The target, a four helix bundle protein from the Patescibacteria group: MWDKSKNMDKGQGSTQWQSRHRNAYNPKRPVFTFRDLEVYQKTMEASVIIMKNLKNKLKVLKYDFIDNLAQCSMAVPLYLGEGHSLRFGDHKKAILLLENAMAGCNKMVIYLEQIKGIYGSKIDQDLIDDLVKRYADARGKIFRLEKAWQKFTSSEQ

The starting design, a 91-residue minibinder: DYADRVLDEFRRRLRRAIGDPRLAEEFFAQFLASDAGEAFFDALELAEQAIASGGSAGAIASAKRRVEREFERQVRRLVRSSRAYRRRRRQ

Structure prediction before any mutation:
């Protein structure tokens, strides 16, 4: 005897969006978004740090895999956002996207450790170490997110 | 096996106490993927390892009791958080 409508995770919202617009928008939907995921926030932050603070230094050093590194870092939060969107509607795909995100974190650790080994003191080693910790921590959180999502049932009883 | 059963019970407790099953699943997932969830999951893994390695009955009971204390503390915290979330939503 399950009443999902009272908790508003099923809101269609279109008429509400149109009819309430003034200067003070106050959505009545209690909807979690992908932005509420801590791992999304953390991996987005890491990708921004890489693009703002690391990429140009690697260009000066003529690192051959800048584009691969950048694409990998950008893909992780994209996998998380897409997975979150599908977590109830396409459960198996959502789990595969989390696995892709964890694989991306592992690849980032490998890229960053290779960069540290190749360039040594020519690169900001504290920045590299911080980024490695960020991706290792994120991988653990994504693993536990996967454990939680694996227990989801369908929205019906 | 032990850890899985505890996670299932944790999830069922949240679903019952929060009342909205999707909201409960979101709180469960976000908790498990947080630093607090990491600490809880680590306690679960230690208890599972004690069981699997054939630890003494006392060591196993002690590990399980630690898990049970964290279980109850986190359930209460998450239920309070869900009530606060709902109150903000109504404003």

The site combines target aromatics (F32, F88, F152), a basic stretch (K141, R144, K147, K151) and the acids D36 and E38. Binder helix 2 covers the aromatics, helices 1 and 3 bring carboxylates to the basic stretch, and helix 4 meets the target loop around P30. All structures and binding effects here are computed, and experiments would be needed to confirm them.

In trial 1, Y85K greatly improves predicted binding. The tyrosine on helix 4 rests against target F32, whereas lysine lies along target V31 and forms a salt bridge with target D36. The binder shifts, engaging target L37 and E38 through Q30 and giving up some packing on target K151 and A148. The new charge pair plausibly drives the gain, and this becomes the working design.

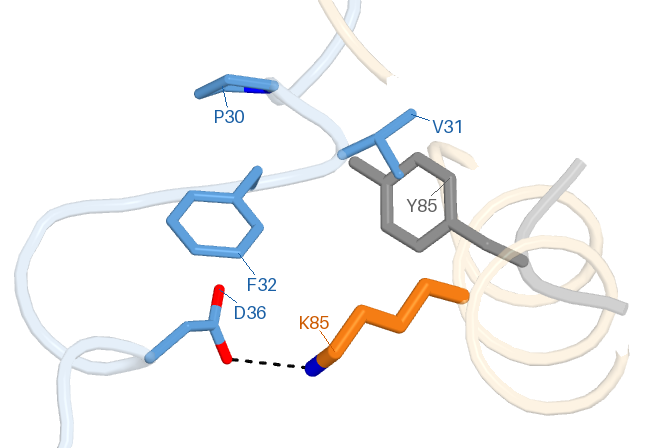
Y85K near target V31, F32 and D36, with the old side chain gray, the new one orange and target residues blue. Only one of the repeated predictions is pictured each time, with dashes for its possible hydrogen bonds; some don't hold up in repeat predictions, and the text doesn't count them.

Trial 2 combines E26L, L32I, D35L and E38W, and predicted affinity falls sharply. The variant cannot be placed reliably, so only the old contacts offer clues. Binder E26 pairs with target R87, binder D35 with target K42 and K141, and binder E38 with target K141. Making all three acids hydrophobic probably leaves those charges without partners.

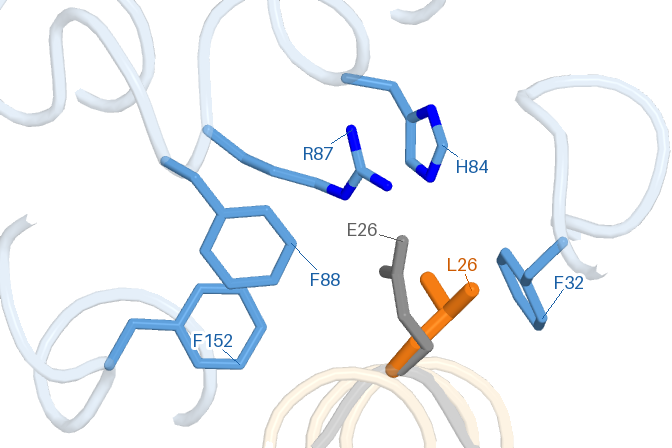
E26L laid onto the earlier pose, beside target F32, H84, R87 and F88.

Trial 3, with L7I, R11H, E26D and R89A, gives a better predicted binder. The shorter D26 keeps target F32 and the R87 salt bridge but releases target H84 and F88. A89 retains only target V31 of arginine's loop contacts, while positions 7 and 11 make little contact either way. Removing arginines near target K28, R29 and K151 may ease repulsion, though no replacement is isolated. All four are kept.

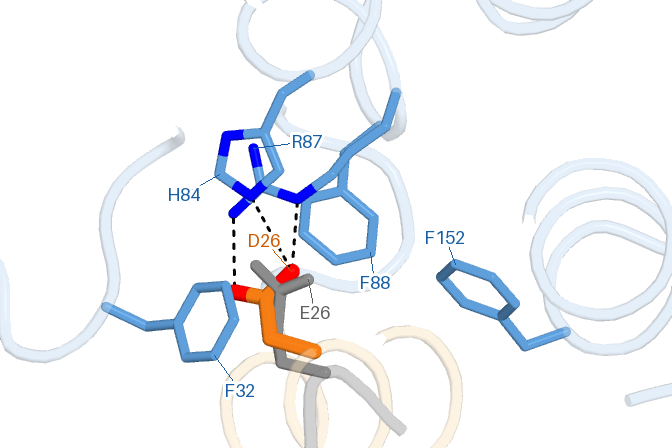
E26D among target F32, H84, R87 and F88.

Trial 4 tries R86Q, leaving predicted binding essentially unchanged. Either side chain lies against target V31 from helix 4, suggesting that this contact needs no charge. The working design retains arginine.

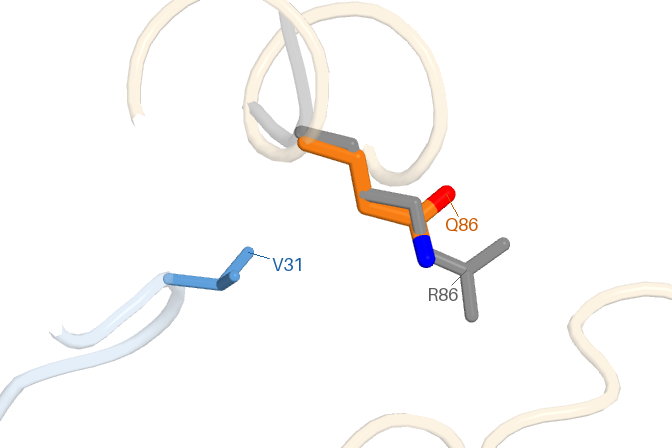
R86Q beside target V31.

In trial 5, Q30A is predicted to be neutral. Alanine keeps helix 2 against target F32 but loses target L37 and a hydrogen bond to the target E38 backbone. The contacts do not explain why this costs so little. Q30 stays.

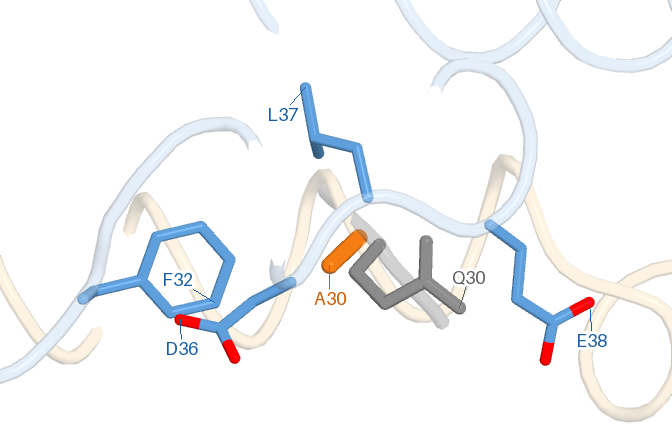
Q30A with target F32, D36, L37 and E38.

Trial 6 makes L32V, and predicted affinity holds steady. This helix 2 position trades target A148 for target R144, apparently an even exchange, and valine is not adopted.

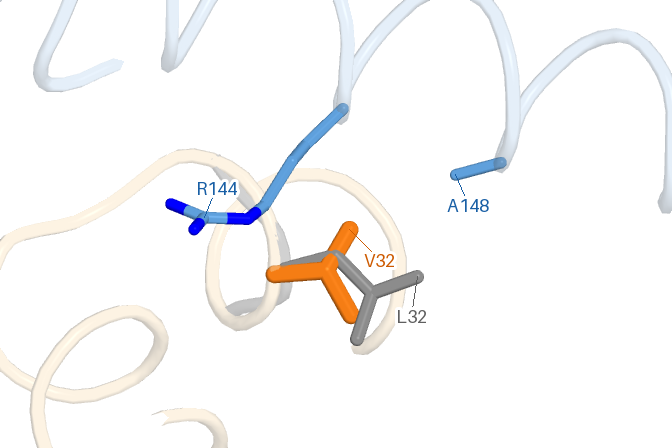
L32V near target R144 and A148.

In trial 7, D26E, D35P, R86I and R88I are predicted to destabilize the complex substantially. E26 preserves the bridge to target R87, but the isoleucines lose target V31 and R29. Proline at the start of helix 3 abolishes the bridges to target K42 and K141 and a backbone hydrogen bond to target E38. Lacking both charge and an amide hydrogen, it is a likely culprit, though untested alone.

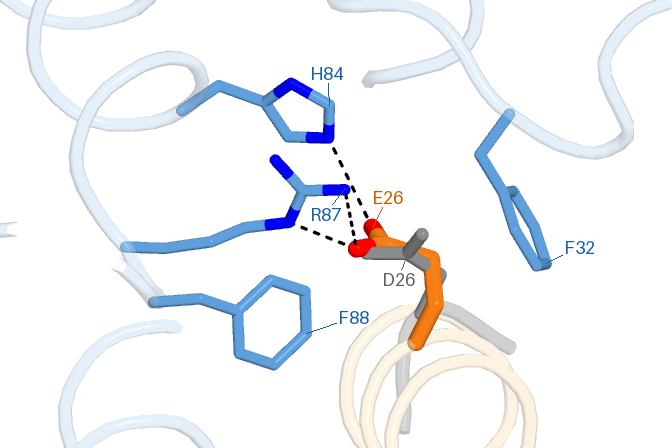
D26E facing target F32, H84, R87 and F88.

Trial 8 brings together Q30A, Q74E, K85R and R86Q with no appreciable change in predicted binding. R85 maintains the bridge to target D36 and bonds to the target V31 backbone, perhaps offsetting losses at position 30. Q86 still meets target V31, and position 74 has no lasting contact. The set is not kept.

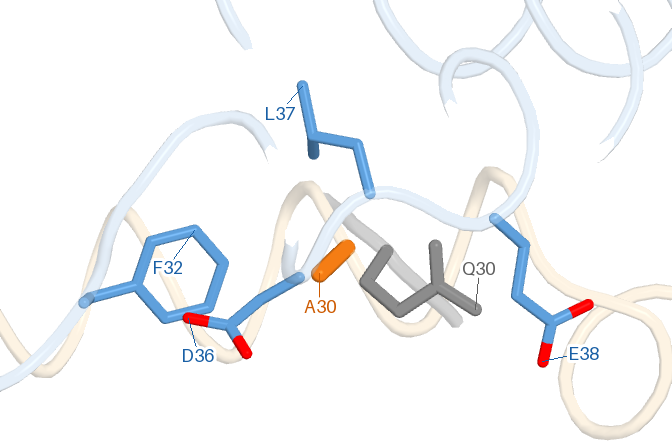
Q30A beside target F32, L37 and E38.

Trial 9 introduces E25S, E38D, A59R and R86Q, and predicted affinity rises. On helix 3, D38 pairs with both target K141 and R144, where glutamate reaches only K141, and binder L32 and A33 also engage R144. S25 keeps target F88 and F152, Q86 keeps target V31, and R59 makes no stable contact. Better engagement of target R144 is a reasonable explanation, but credit belongs to the group, which enters the working design.

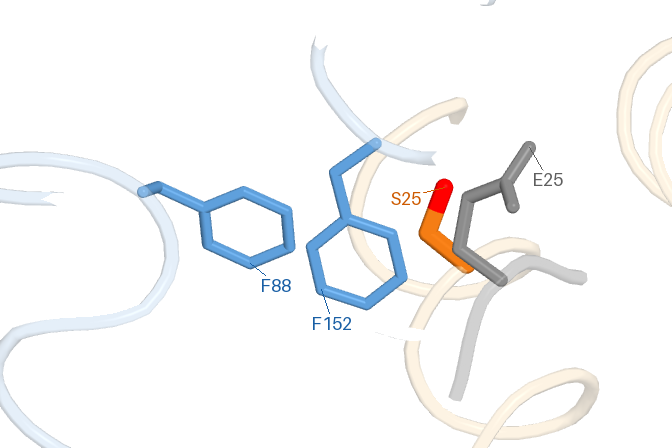
E25S with target F88 and F152.

In trial 10, A29I is expected to hurt badly. Alanine on helix 2 sits against target F152, and isoleucine additionally reaches target L145 and W149. However, binder L32 and A33 lose their packing on target A148 and R144, respectively. The branched side chain probably wedges apart helices that need to lie close.

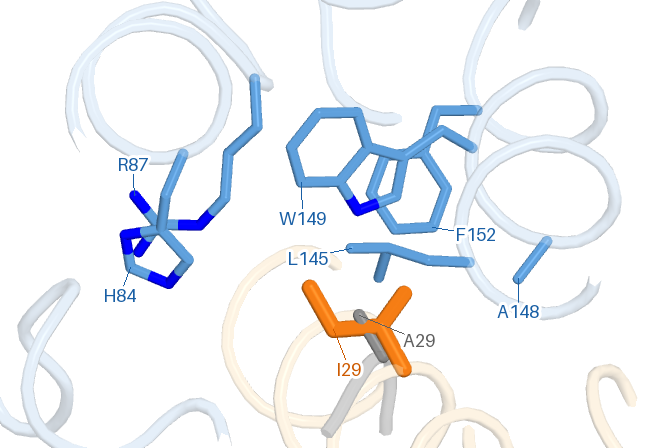
A29I among target L145, A148, W149 and F152.

Trial 11, carrying F27W, F28L, K85R and R90F, yields a much poorer predicted binder. In a shifted pose, W27 still meets target F32, but L28 exchanges target A148 and K151 for F152. R85 loses the bridge to target D36, and F90 finds no partner. Arginine makes that bridge in trial 8, so its loss here may follow from the shift.

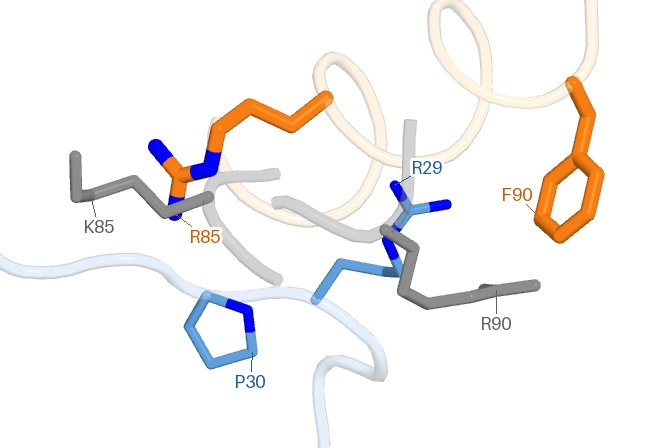
K85R and R90F near target R29 and P30, with the old binder laid onto the new pose.

With R90Q in trial 12, predicted binding is about the same. Arginine at this end of helix 4 only grazes target K28, and glutamine only brushes target N23 and K28, so little seems at stake. R90 remains.

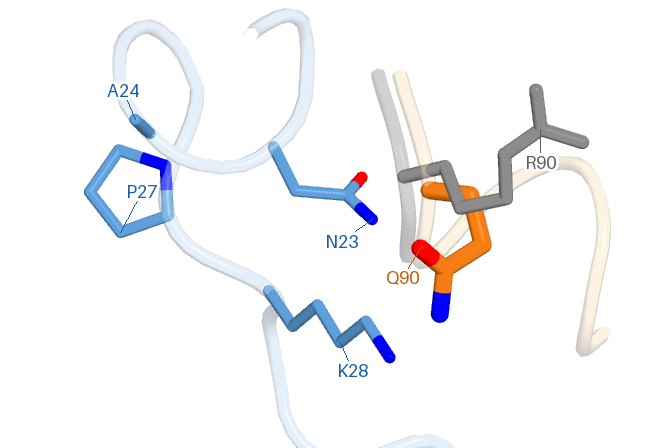
R90Q near target N23 and K28.

Trial 13 tests K85R alone, which is expected neither to help nor to hurt. Both residues bridge to target D36 and bond to the target V31 backbone, suggesting that either cation serves. The working design keeps lysine.

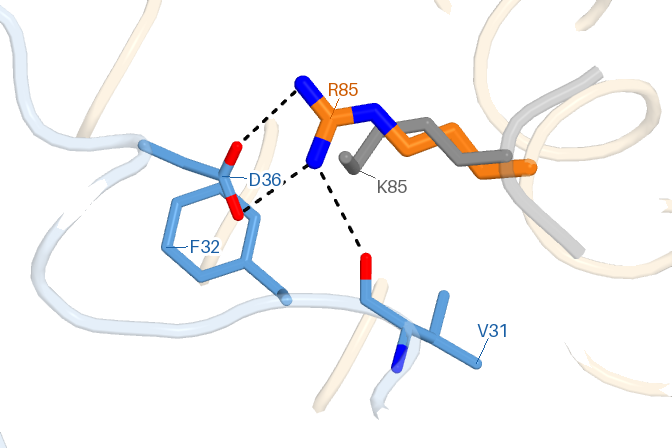
K85R with target V31, F32 and D36.

In trial 14, H11Q, R22W, D26R and A33Y strongly reduce predicted binding, leaving no dependable pose. In the working design, H11 and R22 touch target F152 and F88, respectively. D26R puts a positive charge where an acid pairs with target R87, and A33Y adds a ring where a methyl fits against target R144 and L145. Repulsion and crowding are both plausible.

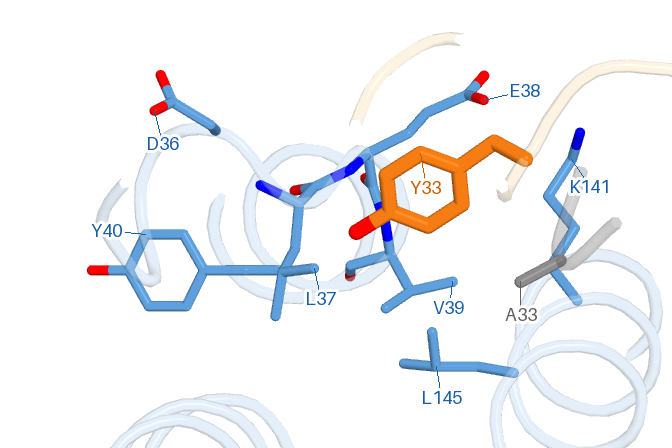
A33Y with target L37, V39, K141 and L145.

Trial 15 makes H11Y, A29I, L32E and A89M, and predicted affinity falls steeply. Y11 retains target F152, but the binder moves: E32 loses the backbone bond to target R144, and M89 slips off target V31. I29 again reaches target W149 and, given trial 10, could account for much of the damage.

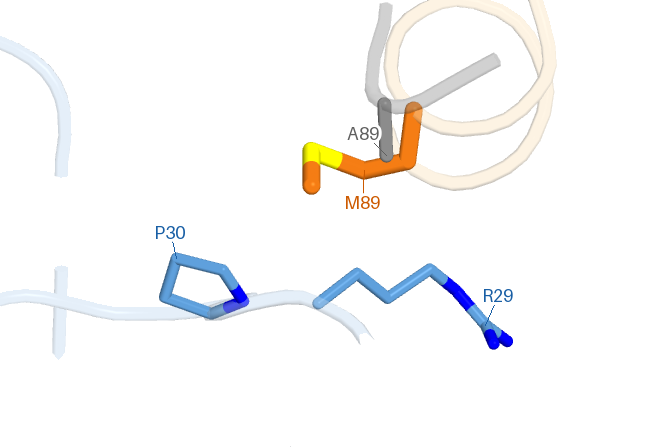
A89M near target R29 and P30, with the old binder laid onto the new pose.

In trial 16, D8K, H11K, F27Y and A33L are predicted to destabilize the complex severely. Reversing the charge at position 8 removes its bridge to target K151. In the altered pose, K11 finds the target K147 backbone, Y27 leaves target F32, and L33 moves from target R144 and L145 to K141. Added positive charge and bulk beside the basic stretch may both contribute.

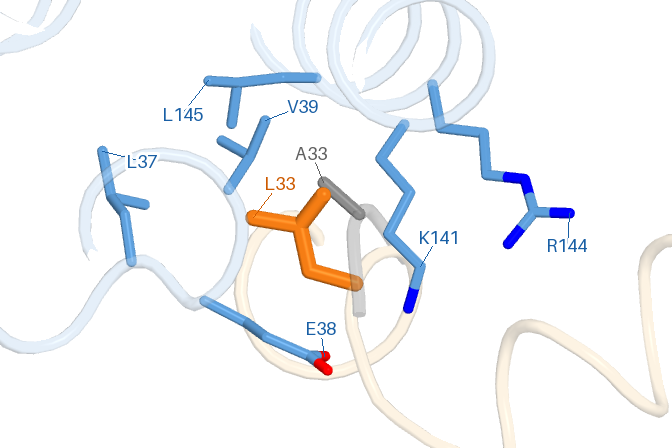
A33L among target K141, R144 and L145.

The best design comes from trial 9 and is a far better predicted binder than the start: DYADRVIDEFHRRLRRAIGDPRLASDFFAQFLASDAGDAFFDALELAEQAIASGGSAGRIASAKRRVEREFERQVRRLVRSSRAKQRRARQ

It carries L7I, R11H, E25S, E26D, E38D, A59R, Y85K, R86Q and R89A, and its interface is modelled with confidence.

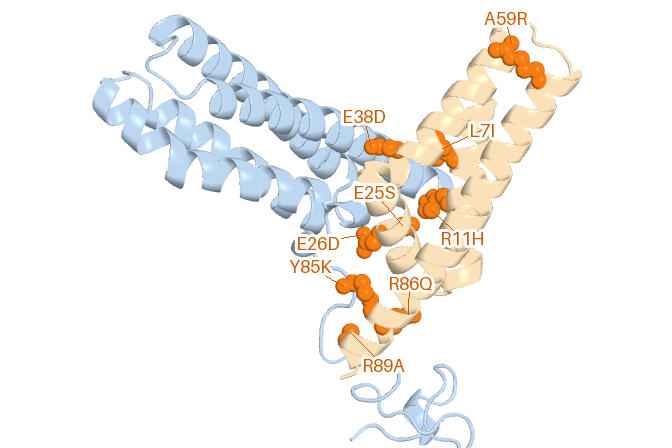
The whole final complex, with the target pale blue, the binder pale orange and side chains that differ from the start as orange spheres.

Against this target, the predictions favor a hydrophobic centre flanked by matched charges. The clearest preferences are lysine or arginine at binder position 85, facing target D36, and alanine over isoleucine at 29, against target F152. Grouped replacements also support acids at binder 8 (for target K151), 26 (target R87), 35 (target K42 and K141) and 38 (target K141 and R144), along with phenylalanines at 27 and 28 and a small residue at 33. Binder positions 30, 32, 86 and 90 tolerate the single replacements tried. The predictions argue against removing or reversing the interface acids, and against adding bulk where helix 2 lies close to the target, even when the larger side chain touches more of it.